Designing a nanobody against the quinol monooxygenase YgiN

The starting design was a 125-residue nanobody that sat against YgiN, a quinol monooxygenase from Bacteroidota, mainly by way of its CDR3 loop. All structures and binding outcomes described here were computed by a predictive model, and none was measured at the bench.

Target sequence: MIQSKENIVITATYQVGEENLPVVLELLRQVQSLSVLESGCMYYQAHQTMENPGEIFLYEIYENEKALNQHRLSQHFQEIVVQQIVPLLQSRNVSILKPII

Starting nanobody: QVQLQESGGGLVQAGGSLRLSCAASGRTDRLKIMGWFRQAPGKEREFVATIRTSDGKTYYTDSVKGRFTISRDNAKNTVYLQMNSLKPDDTAVYYCAAGLESGLDGSLISSYDYWGQGTQVTVSS

Structure prediction before any mutation:
Amino acid sequence: MIQSKENIVITATYQVGEENLPVVLELLRQVQSLSVLESGCMYYQAHQTMENPGEIFLYEIYENEKALNQHRLSQHFQEIVVQQIVPLLQSRNVSILKPII
Amino acid sequence: QVQLQESGGGLVQAGGSLRLSCAASGRTDRLKIMGWFRQAPGKEREFVATIRTSDGKTYYTDSVKGRFTISRDNAKNTVYLQMNSLKPDDTAVYYCAAGLESGLDGSLISSYDYWGQGTQVTVSS
Repeated sequence: MIQSKENIVITATYQVGEENLPVVLELLRQVQSLSVLESGCMYYQAHQTMENPGEIFLYEIYENEKALNQHRLSQHFQEIVVQQIVPLLQSRNVSILKPII
Repeated sequence: QVQLQESGGGLVQAGGSLRLSCAASGRTDRLKIMGWFRQAPGKEREFVATIRTSDGKTYYTDSVKGRFTISRDNAKNTVYLQMNSLKPDDTAVYYCAAGLESGLDGSLISSYDYWGQGTQVTVSS
């Protein structure tokens, strides 16, 4: 839950072909389980669109910019997200957001 | 899938110049931003300069404006950082970074996906 205007929100949409979907889902499970253990990660959830299983939506909340940077430089982000997930995606779109209220 | 390799670091006297290079290999056709960050001992990694691959537009942190120039050779997928009028405060490990997302703030670490191993720059007084 948002608790400060310093909090950083990440949204991401992945498009994944049918042949790669099972492996991407398993890799995301691993990333989520490790990300929620980060002291600065307040929320991390991967979602699958109900009508389009190949469309994945990530919603993440970090305490501040430092916490987001620590996530993006972490071993699980670099080794799983960048090295393994990203090459399997048809597309990725990321937004870095600040709370208005 | 993208590998970044820095070179050109070293020891230089204050007032001198160095040129850093970052060679990108692999699937480089989708890179949208490339940039340089630096990290001094005991400090957090900080933004130095970035270049947008689509139009070559550049941005710099204030402390290096007028002294450092970032440029890119599209044919070689190589980014350069020309560093002139170097000061002892410029001493750091310099990291090359590259990102896949357009529209993100290039001064933020979180906008980059790939990182090099870094090259040491030491400026003596």

Residues are numbered sequentially along each chain, without an antibody numbering scheme. Along the target's helices, binder Ile109 rested on Asn69 and Leu73, and binder Tyr114 on Val82. Binder Ser110 lay against Leu68 and hydrogen-bonded through its backbone to Arg72. On the target's strands, binder Leu104 met Ile96, while binder Glu101 touched Val94 and formed a salt bridge with Arg92. Binder Asp113 also paired with Arg92, and its backbone bonded to target Gln78. From the framework, Gln1, Glu44 and Trp115 reached target Pro87, Lys66 and Leu73, respectively.

Each candidate carried one or more swaps in the binder and was compared with the parent, the best design up to that point.

1. Leu100Ile + Ser110Arg + Asp113Ser was predicted to be strongly deleterious. In the parent, Leu100 only grazed target Val86 and Arg92, Ser110 sat on Leu68, and Asp113 paired with Arg92. The candidate could not be placed reliably, so its contacts were unknown and no single swap could be blamed.

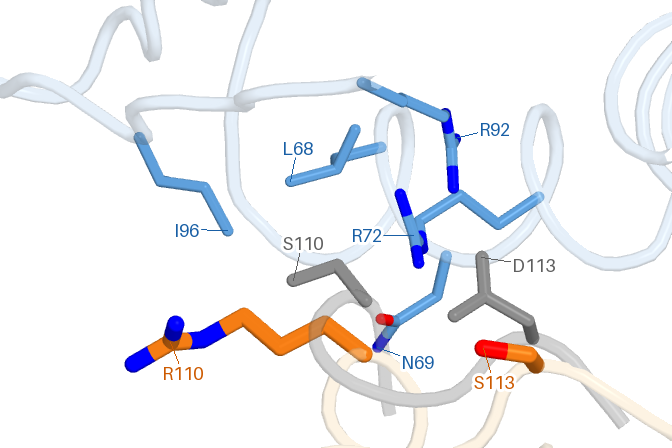
Ser110Arg and Asp113Ser, with old side chains in gray, new ones in orange, and target residues including Leu68, Arg72 and Arg92 in blue. Throughout, dashed lines are the polar contacts of just the one model drawn; the discussion ignores those that don't recur across predictions.

2. Glu101Ser was predicted to be deleterious. Glutamate had reached target Arg92 and Val94, whereas the serine variant had no dependable pose. Serine may have been too short to engage this strand.

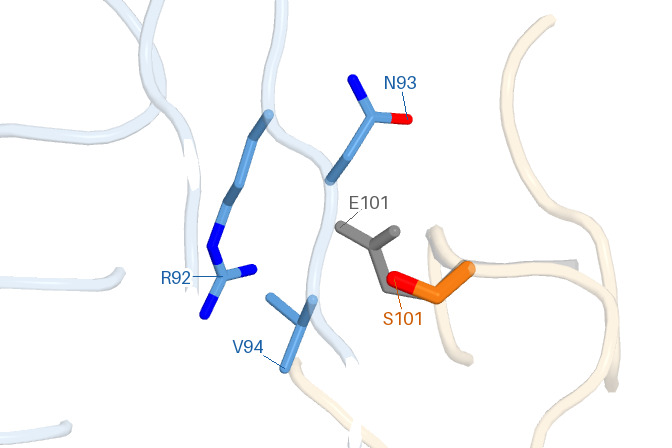
Glu101Ser beside target Arg92, Asn93 and Val94.

3. For Ser110Gln, the prediction was strongly deleterious. Serine had fitted against target Leu68 with its backbone bonded to Arg72, and with glutamine the docking became uncertain. A longer side chain probably suited this close approach to the helix poorly.

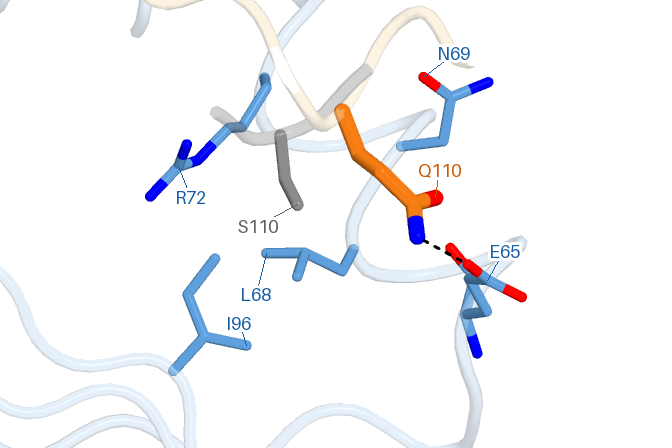
Ser110Gln among target Glu65, Leu68, Asn69 and Arg72.

4. Leu100Phe + Leu104Phe + Asp113Glu came out as highly deleterious in the model. Aromatic rings replaced the leucines near target Val86 and Ile96, and the acid facing Arg92 grew longer. No trustworthy complex emerged, so crowding by the rings remained only a possibility.

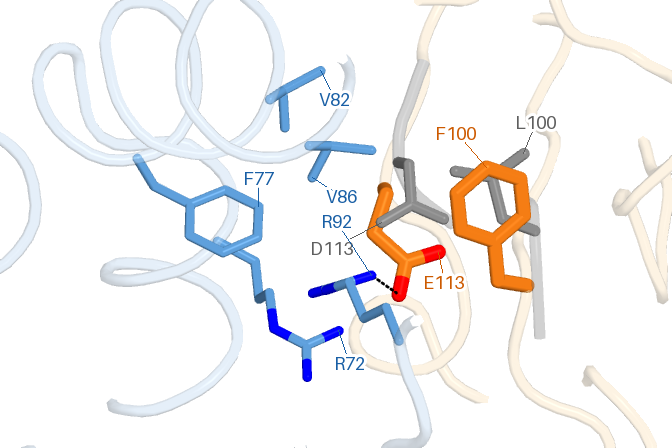
Asp113Glu and Leu100Phe near target Val82, Val86 and Arg92.

5. Glu101Tyr + Ser110Val was predicted to be severely deleterious. It removed an acidic partner of target Arg92 and put a branched side chain at the position facing Leu68. The pose was unresolved and the two effects could not be separated. The starting design remained the parent.

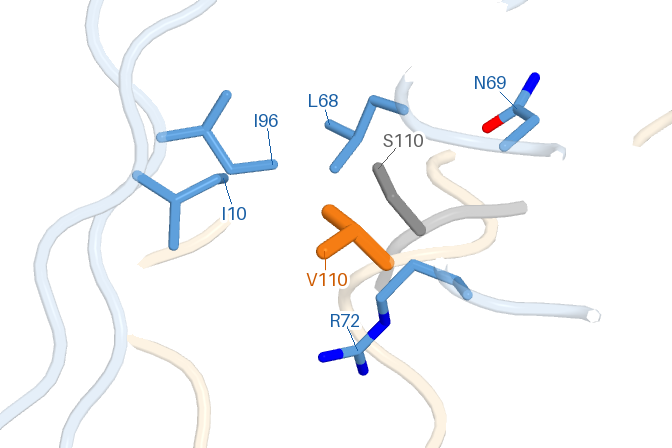
Ser110Val with target Leu68, Asn69, Arg72 and Ile96.

6. Lys57Arg + Leu108Arg was predicted to be strongly beneficial, and both swaps were carried forward. Position 57, in CDR2, had no lasting contact with the target before or after. In CDR3, Leu108 had merely brushed target Glu65, but Arg108 formed a salt bridge with it. That made position 108 the likelier source of the gain, although neither swap was made alone.

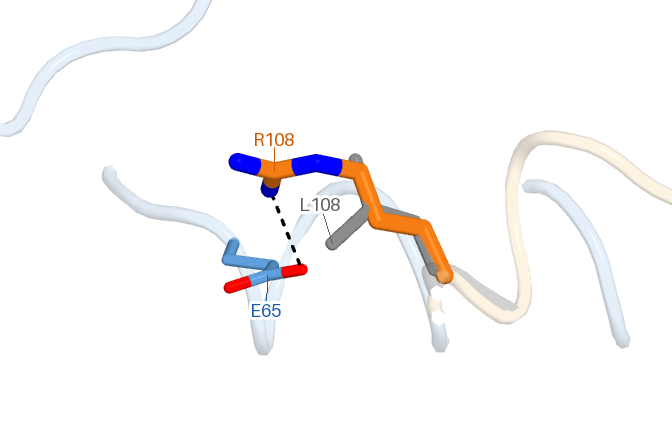
Leu108Arg facing target Glu65.

7. Glu101Asp was neutral in the prediction, and the parent kept glutamate. The shorter acid still paired with target Arg92 and rested on Val94, so the site apparently tolerated the loss of one methylene group.

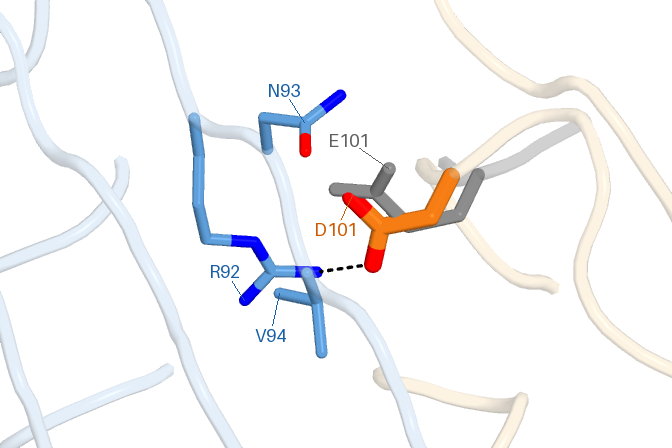
Glu101Asp alongside target Arg92, Asn93 and Val94.

8. With Arg108Gly, the computed effect was strongly deleterious. The side chain that had paired with target Glu65 was gone, and the binder had no reliable placement. Position 108 evidently mattered, but glycine removes bulk as well as charge and loosens the backbone, so the result did not single out the salt bridge.

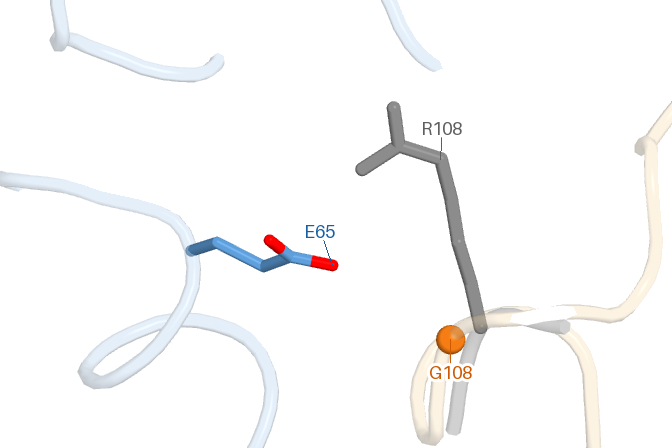
Arg108Gly opposite target Glu65.

9. Ile109Leu was predicted to be beneficial and entered the parent. Both isomers lay against target Asn69 and Leu73. Moving the branch point may have eased the fit in this background, but the contacts themselves did not explain the gain.

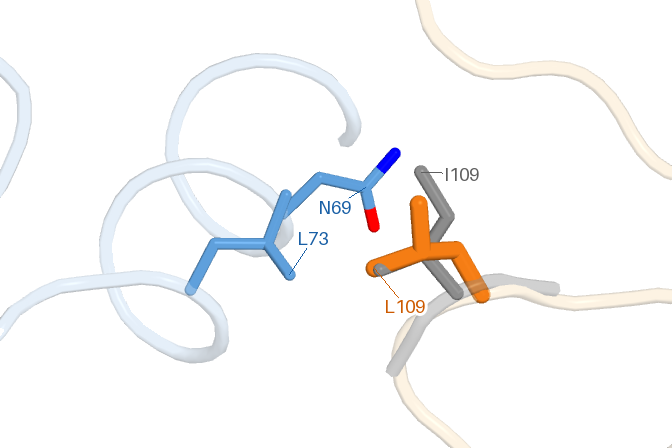
Ile109Leu against target Asn69 and Leu73.

10. Ser110Arg, this time alone, was modelled as deleterious. Arginine kept the contacts with target Leu68 and Arg72, and added a salt bridge to Glu65, a backbone hydrogen bond to Asn69 and contact with Ile96. Elsewhere, binder Glu101 lost its salt bridge to target Arg92. Making room for a large residue may have shifted the loop, at a cost that the added contacts did not repay.

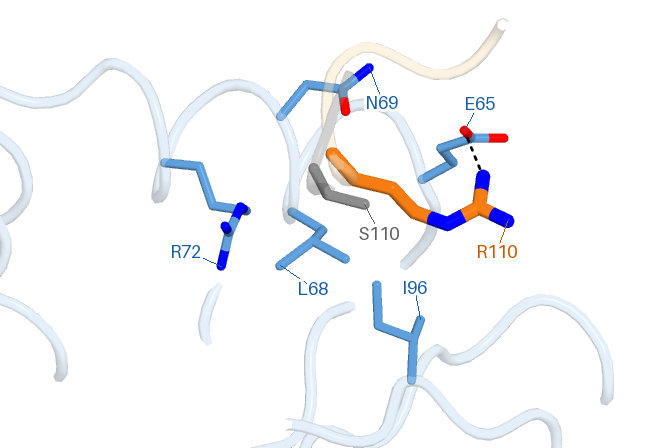
Ser110Arg amid target Glu65, Leu68, Asn69, Arg72 and Ile96.

11. Arg30Ile + Glu101Gln + Ser110Ala had a beneficial predicted effect, and this candidate became the parent. Position 30, in CDR1, made no persistent target contact in either form. Gln101 gave up the salt bridge to target Arg92 but hydrogen-bonded to Asn93 and the backbone of Val94, lying against both. An amide can both donate and accept hydrogen bonds, which plausibly suited this strand. Ala110 preserved serine's contacts with target Leu68 and Arg72, while binder Leu104 lost touch with Ile96. The credit could not be assigned to any one swap.

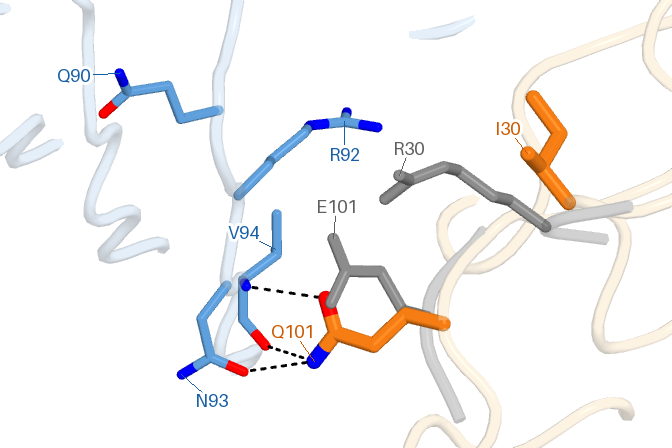
Glu101Gln and Arg30Ile with target Gln90, Arg92, Asn93 and Val94.

12. Arg108Phe + Asp113Glu was predicted to be neutral and was not kept. Phe108 leaned on target Glu65 without a salt bridge. Glu113 retained the bonds to target Gln78 and Arg92 while adding packing against Val82 and Arg92, and binder Ala110 settled against Arg72. Either these additions offset the lost charge pair, or a large side chain at 108 served nearly as well without a charge.

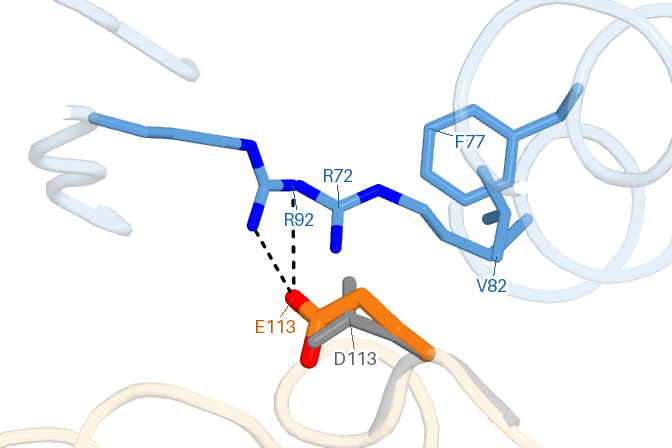
Asp113Glu near target Arg72, Phe77, Val82 and Arg92.

13. Leu109Ile, a return to the starting residue, was computed to be neutral, so leucine stayed. Contact with target Asn69 and Leu73 was unchanged. Leucine's advantage in candidate 9 did not reappear, which suggested that it depended on the surrounding sequence or was not robust.

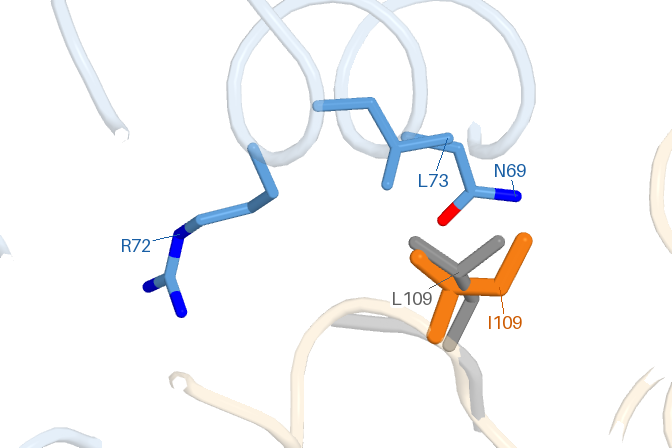
Leu109Ile beside target Asn69, Arg72 and Leu73.

14. On its own, Asp113Glu gave a neutral prediction, and aspartate was retained. As in candidate 12, glutamate held on to target Gln78 and Arg92 and reached Val82, while binder Ala110 gained packing against Arg72. Since this brought no clear benefit, it had probably not masked a large penalty from Phe108.

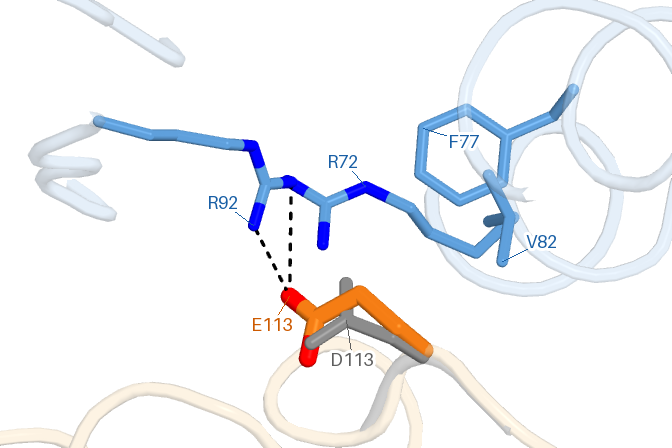
Asp113Glu surrounded by target Arg72, Phe77, Val82 and Arg92.

15. Leu100Ile was predicted to be neutral, leaving the parent unchanged. Either isomer only skimmed target Val86 and Arg92, so little seemed to depend on the branching. This pointed toward the other two swaps as the trouble in candidate 1, though the parent there was different.

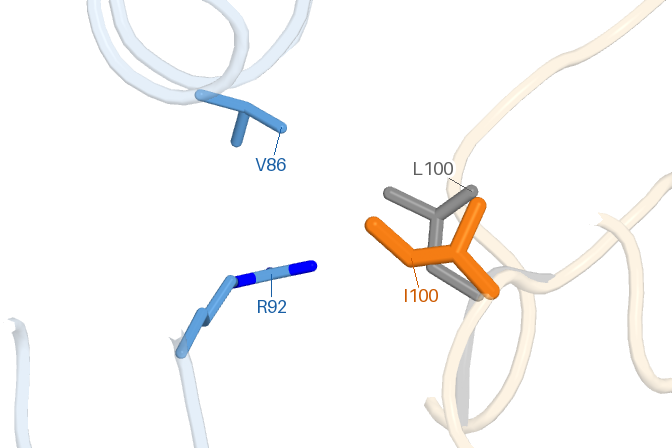
Leu100Ile next to target Val86 and Arg92.

16. The model found Leu109Met + Asp113Val + Tyr114Arg strongly deleterious. Met109 touched target Asn69 but no longer Leu73. Val113 kept the backbone bond to Gln78 and met Phe77, but could not pair with Arg92. Arg114 stayed on Val82 and hydrogen-bonded to Gln78. In the framework, Glu44 and Arg45 lost their packing against target Lys66 and Leu73, respectively. The missing salt bridge and thinner cover over Leu73 were plausible causes, though neither was isolated.

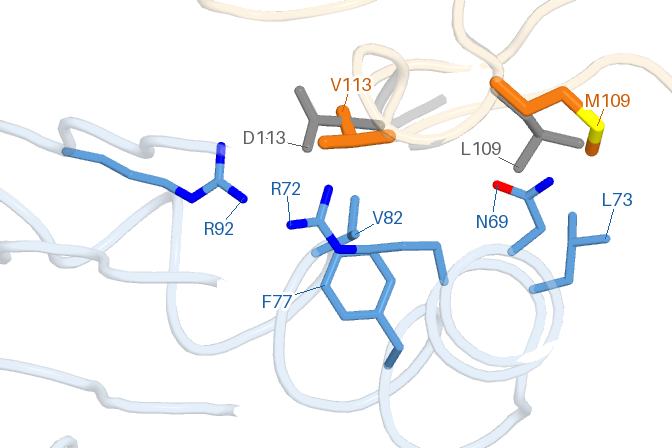
Asp113Val and Leu109Met with target Asn69, Leu73, Phe77 and Arg92.

17. Asp113Trp + Tyr114Trp was predicted to be highly deleterious. Trp113 spread across target Arg72, Phe77, Val82, Val86, Arg92 and Val94, and Trp114 remained on Val82. Binder Leu100 and Ala110 also gained packing. However, the salt bridge to Arg92 disappeared, and binder Gln101 lost its hydrogen bond to Asn93 and its packing against Asn93 and Val94. The broader contact apparently could not replace those specific interactions.

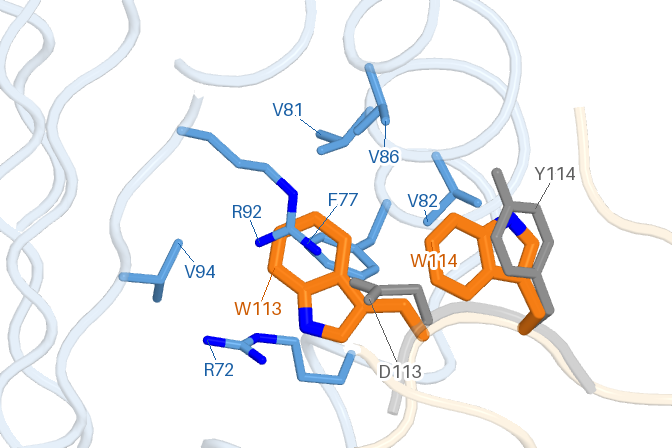
Asp113Trp and Tyr114Trp among target Arg72, Phe77, Val82, Val86, Arg92 and Val94.

18. For Leu109Gly + Ala110Asp + Tyr114Glu, the expected effect was severely deleterious. The swaps removed the leucine that had covered target Leu73 and put acids at positions facing the nonpolar Leu68 and Val82. Any of these might have been costly, but the modelled complex was too uncertain to interpret.

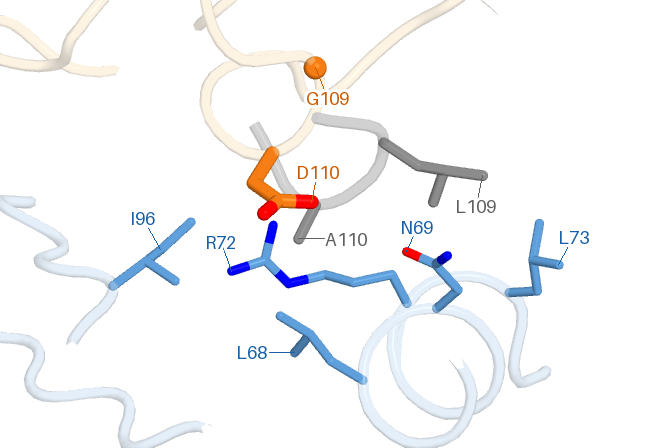
Ala110Asp and Leu109Gly by target Leu68, Asn69, Arg72 and Leu73.

19. Ser111Val was predicted to be neutral and was not adopted. Both side chains made only glancing contact with target Ile96, so the added nonpolar surface seemingly found little to bury itself against.

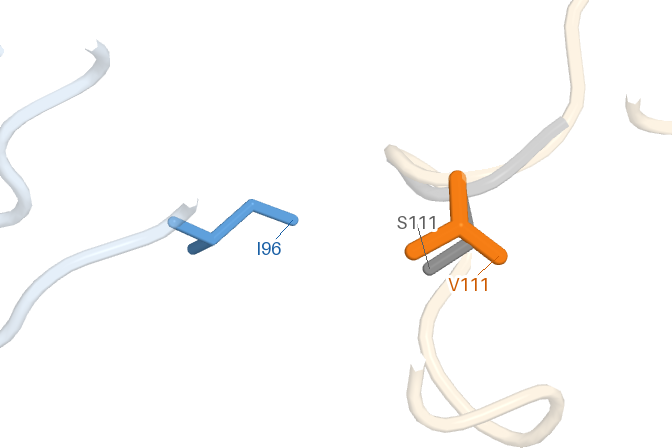
Ser111Val near target Ile96.

The best design overall was candidate 11, which carried Arg30Ile + Lys57Arg + Glu101Gln + Leu108Arg + Ile109Leu + Ser110Ala. Together these swaps were predicted to be strongly beneficial relative to the start, and the interface was modelled with confidence.

Final nanobody: QVQLQESGGGLVQAGGSLRLSCAASGRTDILKIMGWFRQAPGKEREFVATIRTSDGRTYYTDSVKGRFTISRDNAKNTVYLQMNSLKPDDTAVYYCAAGLQSGLDGSRLASYDYWGQGTQVTVSS

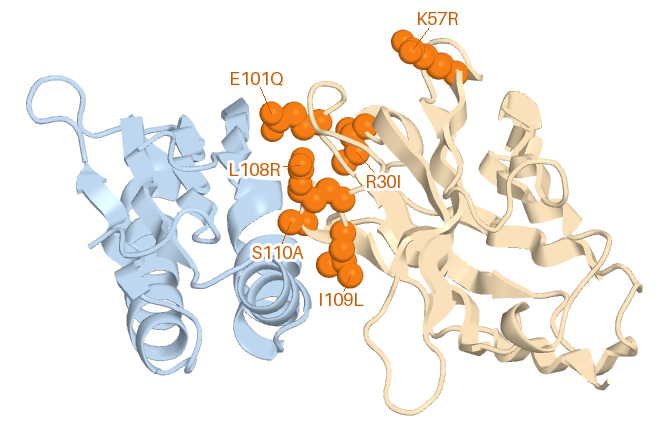
The whole final complex, with the target in pale blue, the binder in pale orange, and side chains that differ from the start as orange spheres.

The predictions favored a binder whose CDR3 spanned the target's helices and strands, supported by framework contacts with target Lys66, Leu73 and Pro87. On the helical side, they favored a large residue at binder position 108 facing target Glu65: arginine offered a salt bridge, although phenylalanine appeared to be tolerated. Position 109 suited leucine or isoleucine over target Asn69 and Leu73, and position 110 suited a small residue, alanine or serine, against Leu68. Binder Tyr114 covered target Val82, but was never varied alone.

Toward the strands, the predictions favored either acid at binder position 113, paired with target Arg92. Position 101 suited an acid that also reached Arg92, or a glutamine bonded to Asn93 and Val94. The peripheral swaps Leu100Ile and Ser111Val made little difference. The clearest choices to avoid were glycine at 108, serine at 101, and long side chains at 110. Every candidate that lost the acid at 113 also fared far worse, always alongside other swaps, even when a bulky replacement touched more of the target.